# Fitting a minibinder to a Streptomyces WhiB regulator

The surface we are looking at has a basic flank rich in arginine, a hydrophobic stretch of valine and leucine, and a helix end lying beside a proline and a glutamate. It belongs to a WhiB family transcriptional regulator from Streptomyces, and a helical minibinder of 65 residues lies across it.

Here is the target: MSTRGIGTDKTPDWRDQAVCRTRNPELWFPRGTTTDPDILQAEQAKATCRSCPVRMTCALWAIDQRIPDGIMGGLSPVQRTNIARRKKSERARELAVQAAWARDIRQPLVEAYLARTVQGDNGHVWWRLQKTSVVVAGRTLTPAQLAFEVGYGRPPEGHVKAICGQPHCSAPEHLADGQMRWDRDHMAAAA

And here is the starting binder: QPSPDFQTFLKTRNKMRRRRKIAAGIPLTPQDEASRPDDLSEDEIADALDENPLVAAFIAQPLAA

Every structure and binding effect we discuss comes from computation, not from measurement. Each step changes the binder and is compared with the running best, initially this starting design.

## 1. p.Pro2Asp/p.Glu51Phe

Pro2, in the binder's opening loop, rests against target Tyr152 and Glu173, while Glu51 in helix 3 forms a salt bridge with target Lys87. Predicted binding is greatly reduced, and no reliable pose emerges. An aspartate may repel Glu173, and phenylalanine cannot keep the salt bridge, so either change could be responsible.

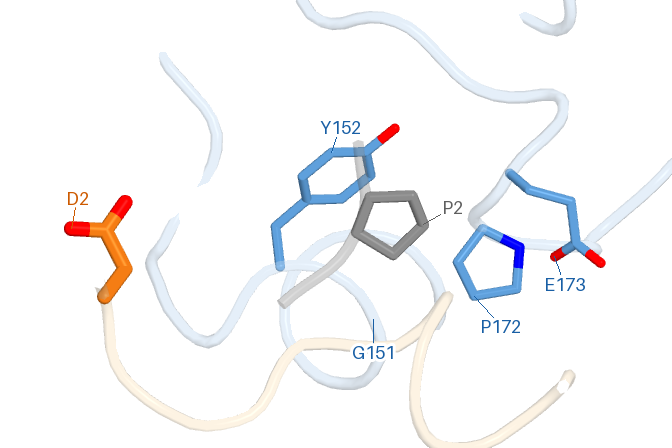
Here is p.Pro2Asp on the earlier pose, with the old side chain gray, the new one orange, and target residues, including Tyr152 and Glu173, blue. The close-ups each come from a single predicted structure, whose polar contacts are dashed; the text counts only contacts that most of the models share.

## 2. p.Pro2Glu/p.Asp5Phe

The same proline is replaced along with Asp5, which ion-pairs with target Arg106 from helix 1. This variant scores far below the start and cannot be placed with confidence. Again, an acid near target Glu173 and a lost salt bridge are both plausible causes.

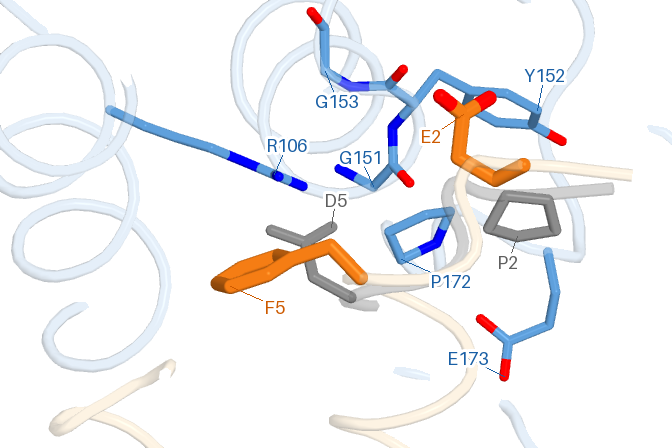
The changes p.Pro2Glu/p.Asp5Phe are laid onto the earlier pose near target Arg106, Tyr152 and Glu173.

## 3. p.Glu44Gln/p.Asp50Glu

In helix 3, Glu44 has no lasting contact with the target, whereas Asp50 pairs with target Arg86. The combination is computed to be very unfavorable, leaving the pose uncertain and the start still our running best. Perhaps the salt bridge needs the shorter acid, though Glu44 may matter indirectly.

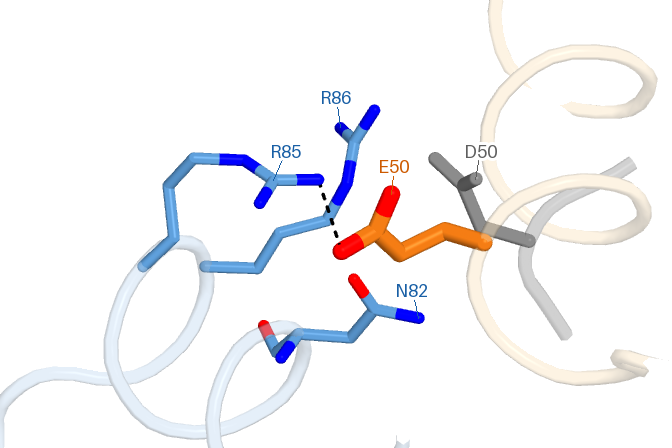
We see p.Asp50Glu beside target Asn82, Arg85 and Arg86.

## 4. p.Phe6Tyr/p.Leu54Ile

Phe6 in helix 1 lies against target Val150, Gly151 and Pro172, and Leu54 in helix 4 touches target Val110. Predicted binding is greatly improved, and we carry both changes forward.

The pose shifts. Tyr6 still covers Gly151 and Pro172 and hydrogen-bonds to target Glu173, while Ile54 meets target Arg103, Arg106 and Val110. Binder Arg13 leaves target Gln119 for a salt bridge with Glu173, and binder Asp50 gains one with target Arg85. The added hydroxyl and differently branched side chain may seat the binder better, but we cannot divide the credit.

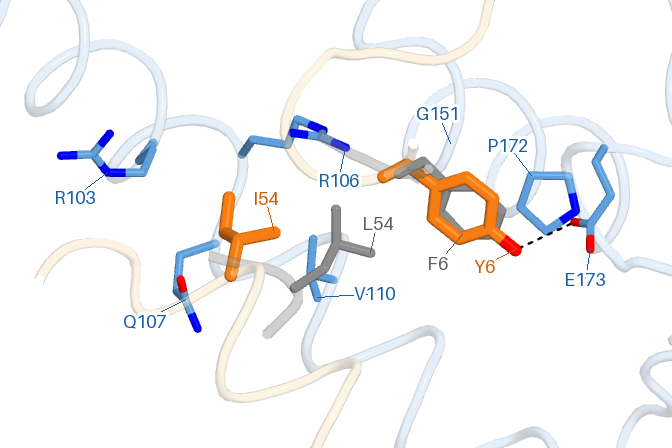
Target Arg103, Val110, Pro172 and Glu173 appear around p.Phe6Tyr/p.Leu54Ile.

## 5. p.Tyr6Leu/p.Gln61Pro

Tyr6 holds its hydrogen bond to target Glu173, and Gln61, in the binder's closing loop, leans on target Gln119. The result is a far poorer predicted binder with no dependable pose. Leucine lacks both ring and hydroxyl, and proline restricts the backbone; either might account for this.

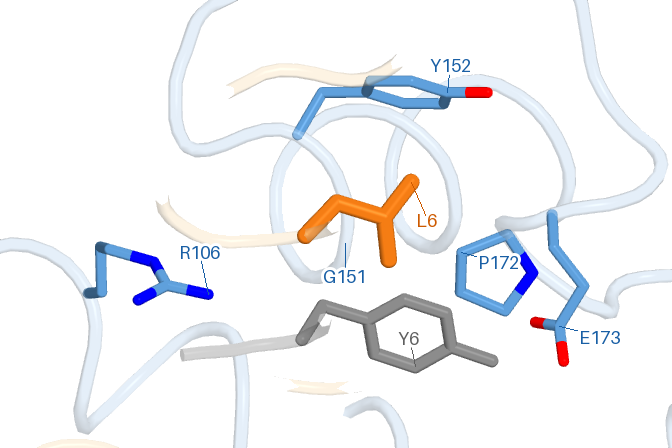
This view places p.Tyr6Leu among target Gly151, Pro172 and Glu173.

## 6. p.Gln1Leu/p.Leu10Phe

The terminal Gln1 only grazes target Tyr152, and Leu10 in helix 1 touches target Glu173. The pair is predicted to destabilize the complex severely. A bulkier residue at position 10 might crowd the interface, but without a trustworthy pose that remains a guess.

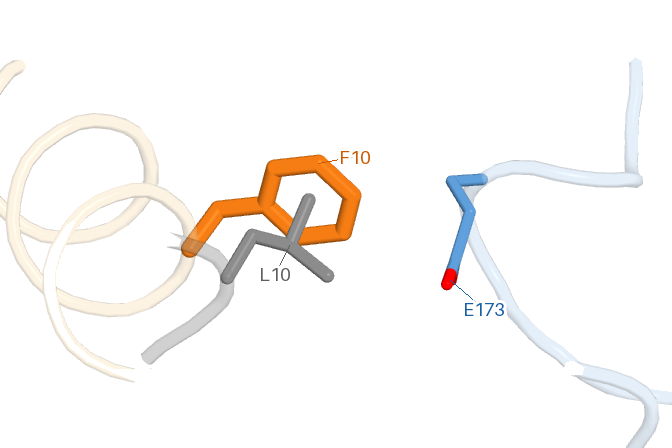
On the earlier pose, p.Leu10Phe is drawn beside target Glu173.

## 7. p.Glu51Ile/p.Ile54Met

Glu51 now rests on target Arg86, and Ile54 sits among target Arg103, Arg106 and Val110. Predicted binding is sharply reduced, with no convincing arrangement of the chains. Removing an acid from the basic flank could hurt, as could swapping compact isoleucine for flexible methionine.

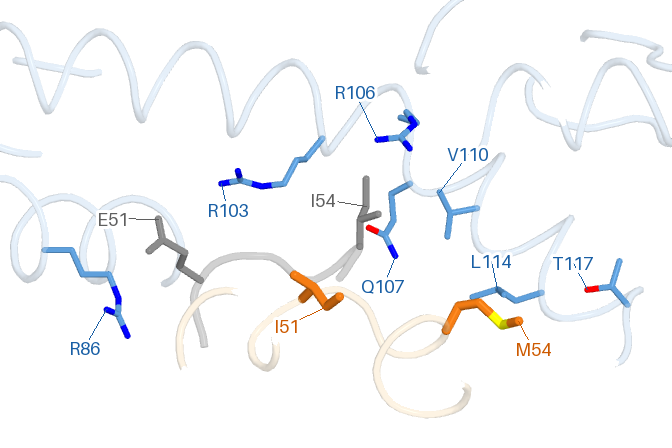
The earlier pose frames p.Glu51Ile/p.Ile54Met with target Arg86, Arg103, Arg106 and Val110.

## 8. p.Asn52Glu/p.Ile54Ala

Asn52, in the loop before helix 4, touches target Arg103, as Ile54 does. This design scores far below the running best, and its placement is unresolved. Glutamate might seem suited to an arginine neighbor, so I suspect the packing lost with alanine, although neither change is isolated.

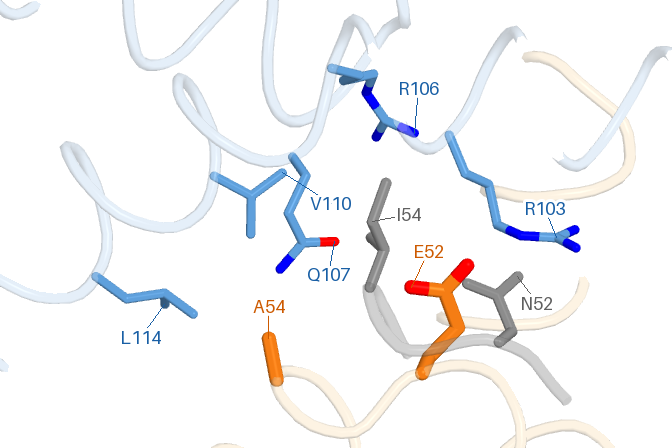
We see p.Asn52Glu/p.Ile54Ala overlaid on the earlier pose by target Arg103, Arg106 and Val110.

## 9. p.Ile54Asp

Here Ile54 alone changes, at its seat against target Val110, Arg103 and Arg106. Aspartate is computed to be highly unfavorable and yields no credible pose. Despite the positive charges nearby, the site probably wants hydrocarbon against the valine and the aliphatic stems of the arginines.

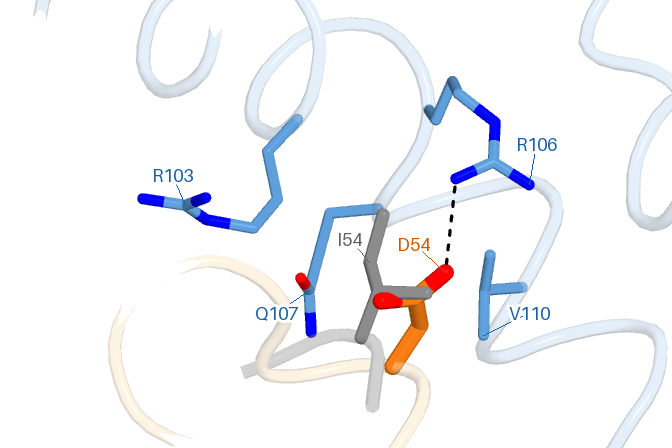
Target Arg103, Arg106, Gln107 and Val110 surround p.Ile54Asp.

## 10. p.Gln61Leu

Gln61, lying against target Gln119, trades its amide for a nonpolar side chain. We get a much poorer predicted binder, with no contacts we can trust. This loop position may need a side chain capable of hydrogen bonding.

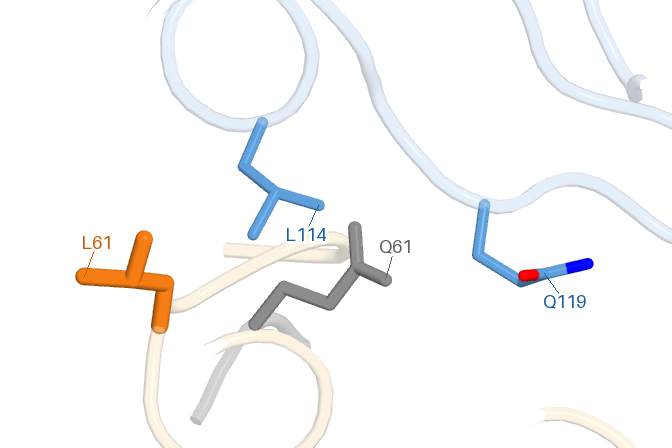
Here p.Gln61Leu appears with target Leu114 and Gln119.

## 11. p.Phe58Tyr

Phe58 in helix 4 covers target Val110, Leu114 and Val150. Adding a hydroxyl is predicted to destabilize the complex strongly, and the pose becomes uncertain. The likely cost is burying a polar group among hydrophobic side chains that cannot hydrogen-bond to it.

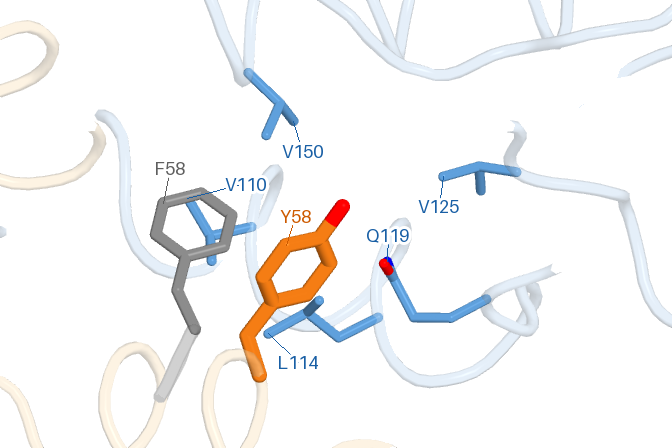
Laid onto the earlier pose, p.Phe58Tyr is shown with target Val110, Leu114 and Val150.

## 12. p.Pro2Gln/p.Gln61His

In the running best, Pro2 touches target Tyr152 and Gln61 touches target Gln119. Predicted binding is reduced, so we stay with the design from step 4.

The pose shifts: Gln2 finds no steady partner, and His61 lands on another patch, target Cys58, Trp61 and Met72. Binder Ser3 also loses a hydrogen bond to target Gly151, suggesting a looser hold by the opening loop.

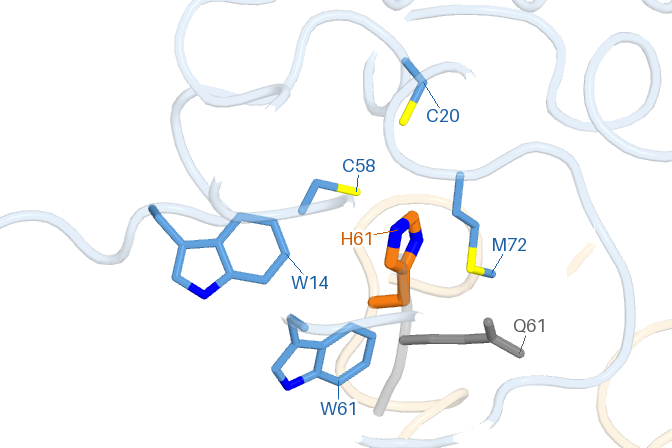
With the old binder laid onto the new pose, p.Gln61His appears near target Cys58, Trp61 and Met72.

## 13. p.Pro2Phe

Pro2, still against target Tyr152, now becomes aromatic. The variant scores above the running best and takes its place. Phe2 spreads across target Gly151, Tyr152, Pro172 and Glu173. That broader packing apparently outweighs the contacts that binder Ser3 and Leu10 lose with Tyr152 and Glu173, respectively.

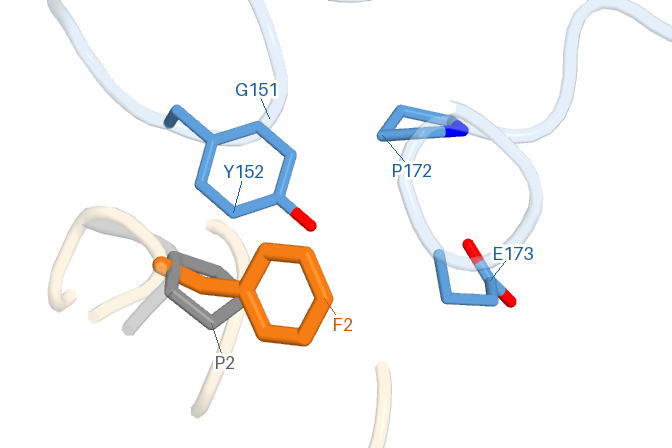
Target Gly151, Tyr152, Pro172 and Glu173 are drawn around p.Pro2Phe.

## 14. p.Gln61His

Gln61 at this point touches target Leu114 and Gln119. Histidine is computed to be favorable, and we keep it.

His61 packs against Leu114 and hydrogen-bonds to its backbone, while binder Leu63 gains contacts with target Val118 and Val125. A polar ring may anchor this loop in a way that leucine at position 61 cannot. The same change accompanies a decline in step 12, so its effect may depend on position 2 or be masked there by Gln2.

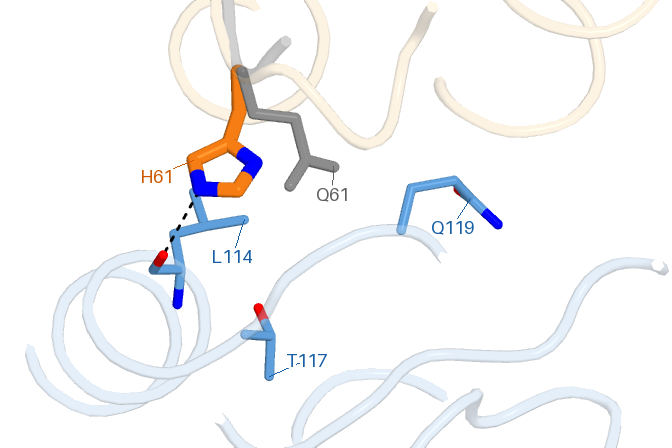
We see p.Gln61His beside target Leu114, Thr117 and Gln119.

## 15. p.Phe2Tyr

Phe2, spanning target Gly151, Tyr152, Pro172 and Glu173, receives a hydroxyl. Predicted binding is essentially unchanged, and phenylalanine stays. Tyr2 keeps those contacts except Pro172 and adds no hydrogen bond, which suggests that the ring does the work.

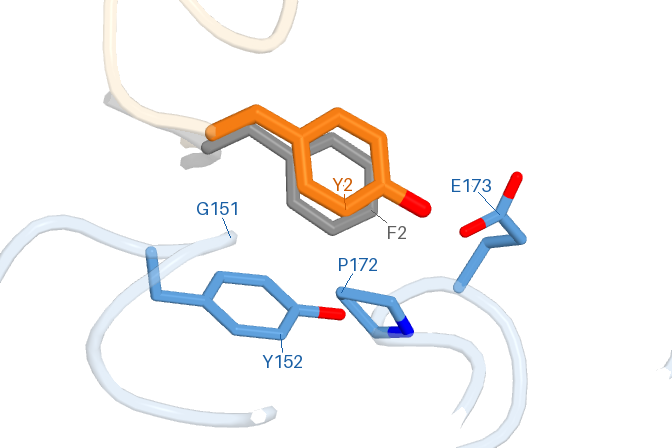
This view shows p.Phe2Tyr with target Gly151, Tyr152, Pro172 and Glu173.

## 16. p.Tyr6Leu/p.Leu63Asn

Tyr6 covers target Gly151 and Pro172 and bonds to Glu173, while Leu63 in the closing loop meets target Val118, Gln119 and Val125. This is a far poorer predicted binder, lacking a reliable pose. Both designs with Leu6 fare badly, hinting that the ring matters, but each has a second change, and here asparagine could spoil hydrophobic packing.

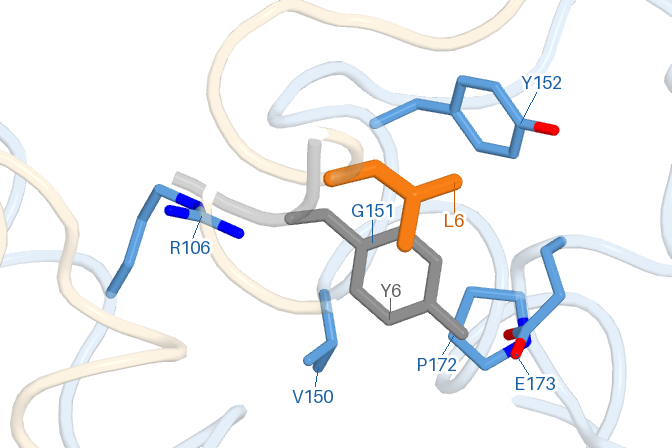
Target Val150, Gly151, Pro172 and Glu173 frame p.Tyr6Leu.

## 17. p.Tyr6Trp

Tyr6, with those same contacts, gives way to a larger ring system. The design scores about level with the running best, which keeps its tyrosine. Trp6 lies against target Val150, Gly151, Pro172 and Glu173 without the hydrogen bond, and binder Leu10 regains contact with Glu173. Extra packing may make up for the missing bond.

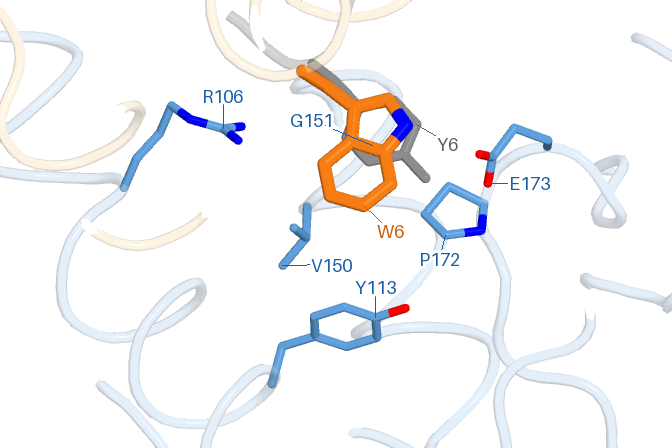
Here p.Tyr6Trp sits among target Val150, Gly151, Pro172 and Glu173.

## What this target wants from a binder

The overall best comes from step 14. It carries p.Pro2Phe/p.Phe6Tyr/p.Leu54Ile/p.Gln61His and is a far better predicted binder than the start, with a confidently modelled interface.

Its sequence is: QFSPDYQTFLKTRNKMRRRRKIAAGIPLTPQDEASRPDDLSEDEIADALDENPIVAAFIAHPLAA

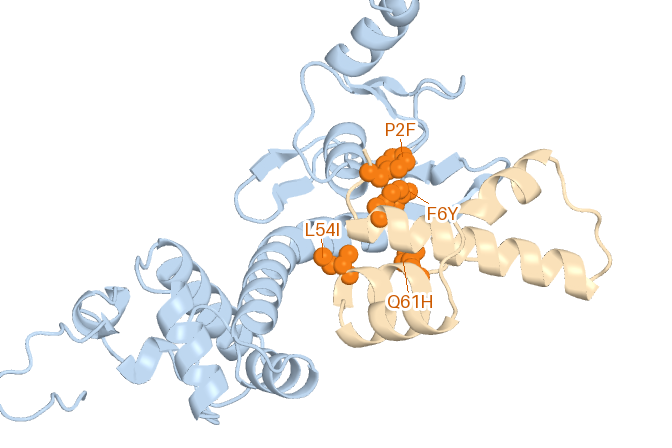
The whole complex has the target in pale blue and the binder in pale orange, with side chains that differ from the start as orange spheres.

The predictions favor aromatic rings over target Gly151 and Pro172: phenylalanine or tyrosine at binder position 2, and tyrosine or tryptophan at position 6. They favor hydrophobic Ile54 and Phe58 on the surface around target Val110. In the closing loop they prefer His61, bonded to the backbone of target Leu114, with binder Leu63 against the neighboring strands.

Polar contacts surround this packing. In the final model, binder Asp5, Arg13 and Asp50 form salt bridges with target Arg106, Glu173 and Arg86, respectively, while binder Ser3 and Arg17 hydrogen-bond to target Gly151 and Gln119.

The clearest things to avoid in the binder, each tested alone, are aspartate at 54, tyrosine at 58 and leucine at 61. Less firmly, because the changes come in pairs, the predictions also argue against acids at position 2, losing the ring at 6, and disturbing the acidic residues that face the target's basic flank.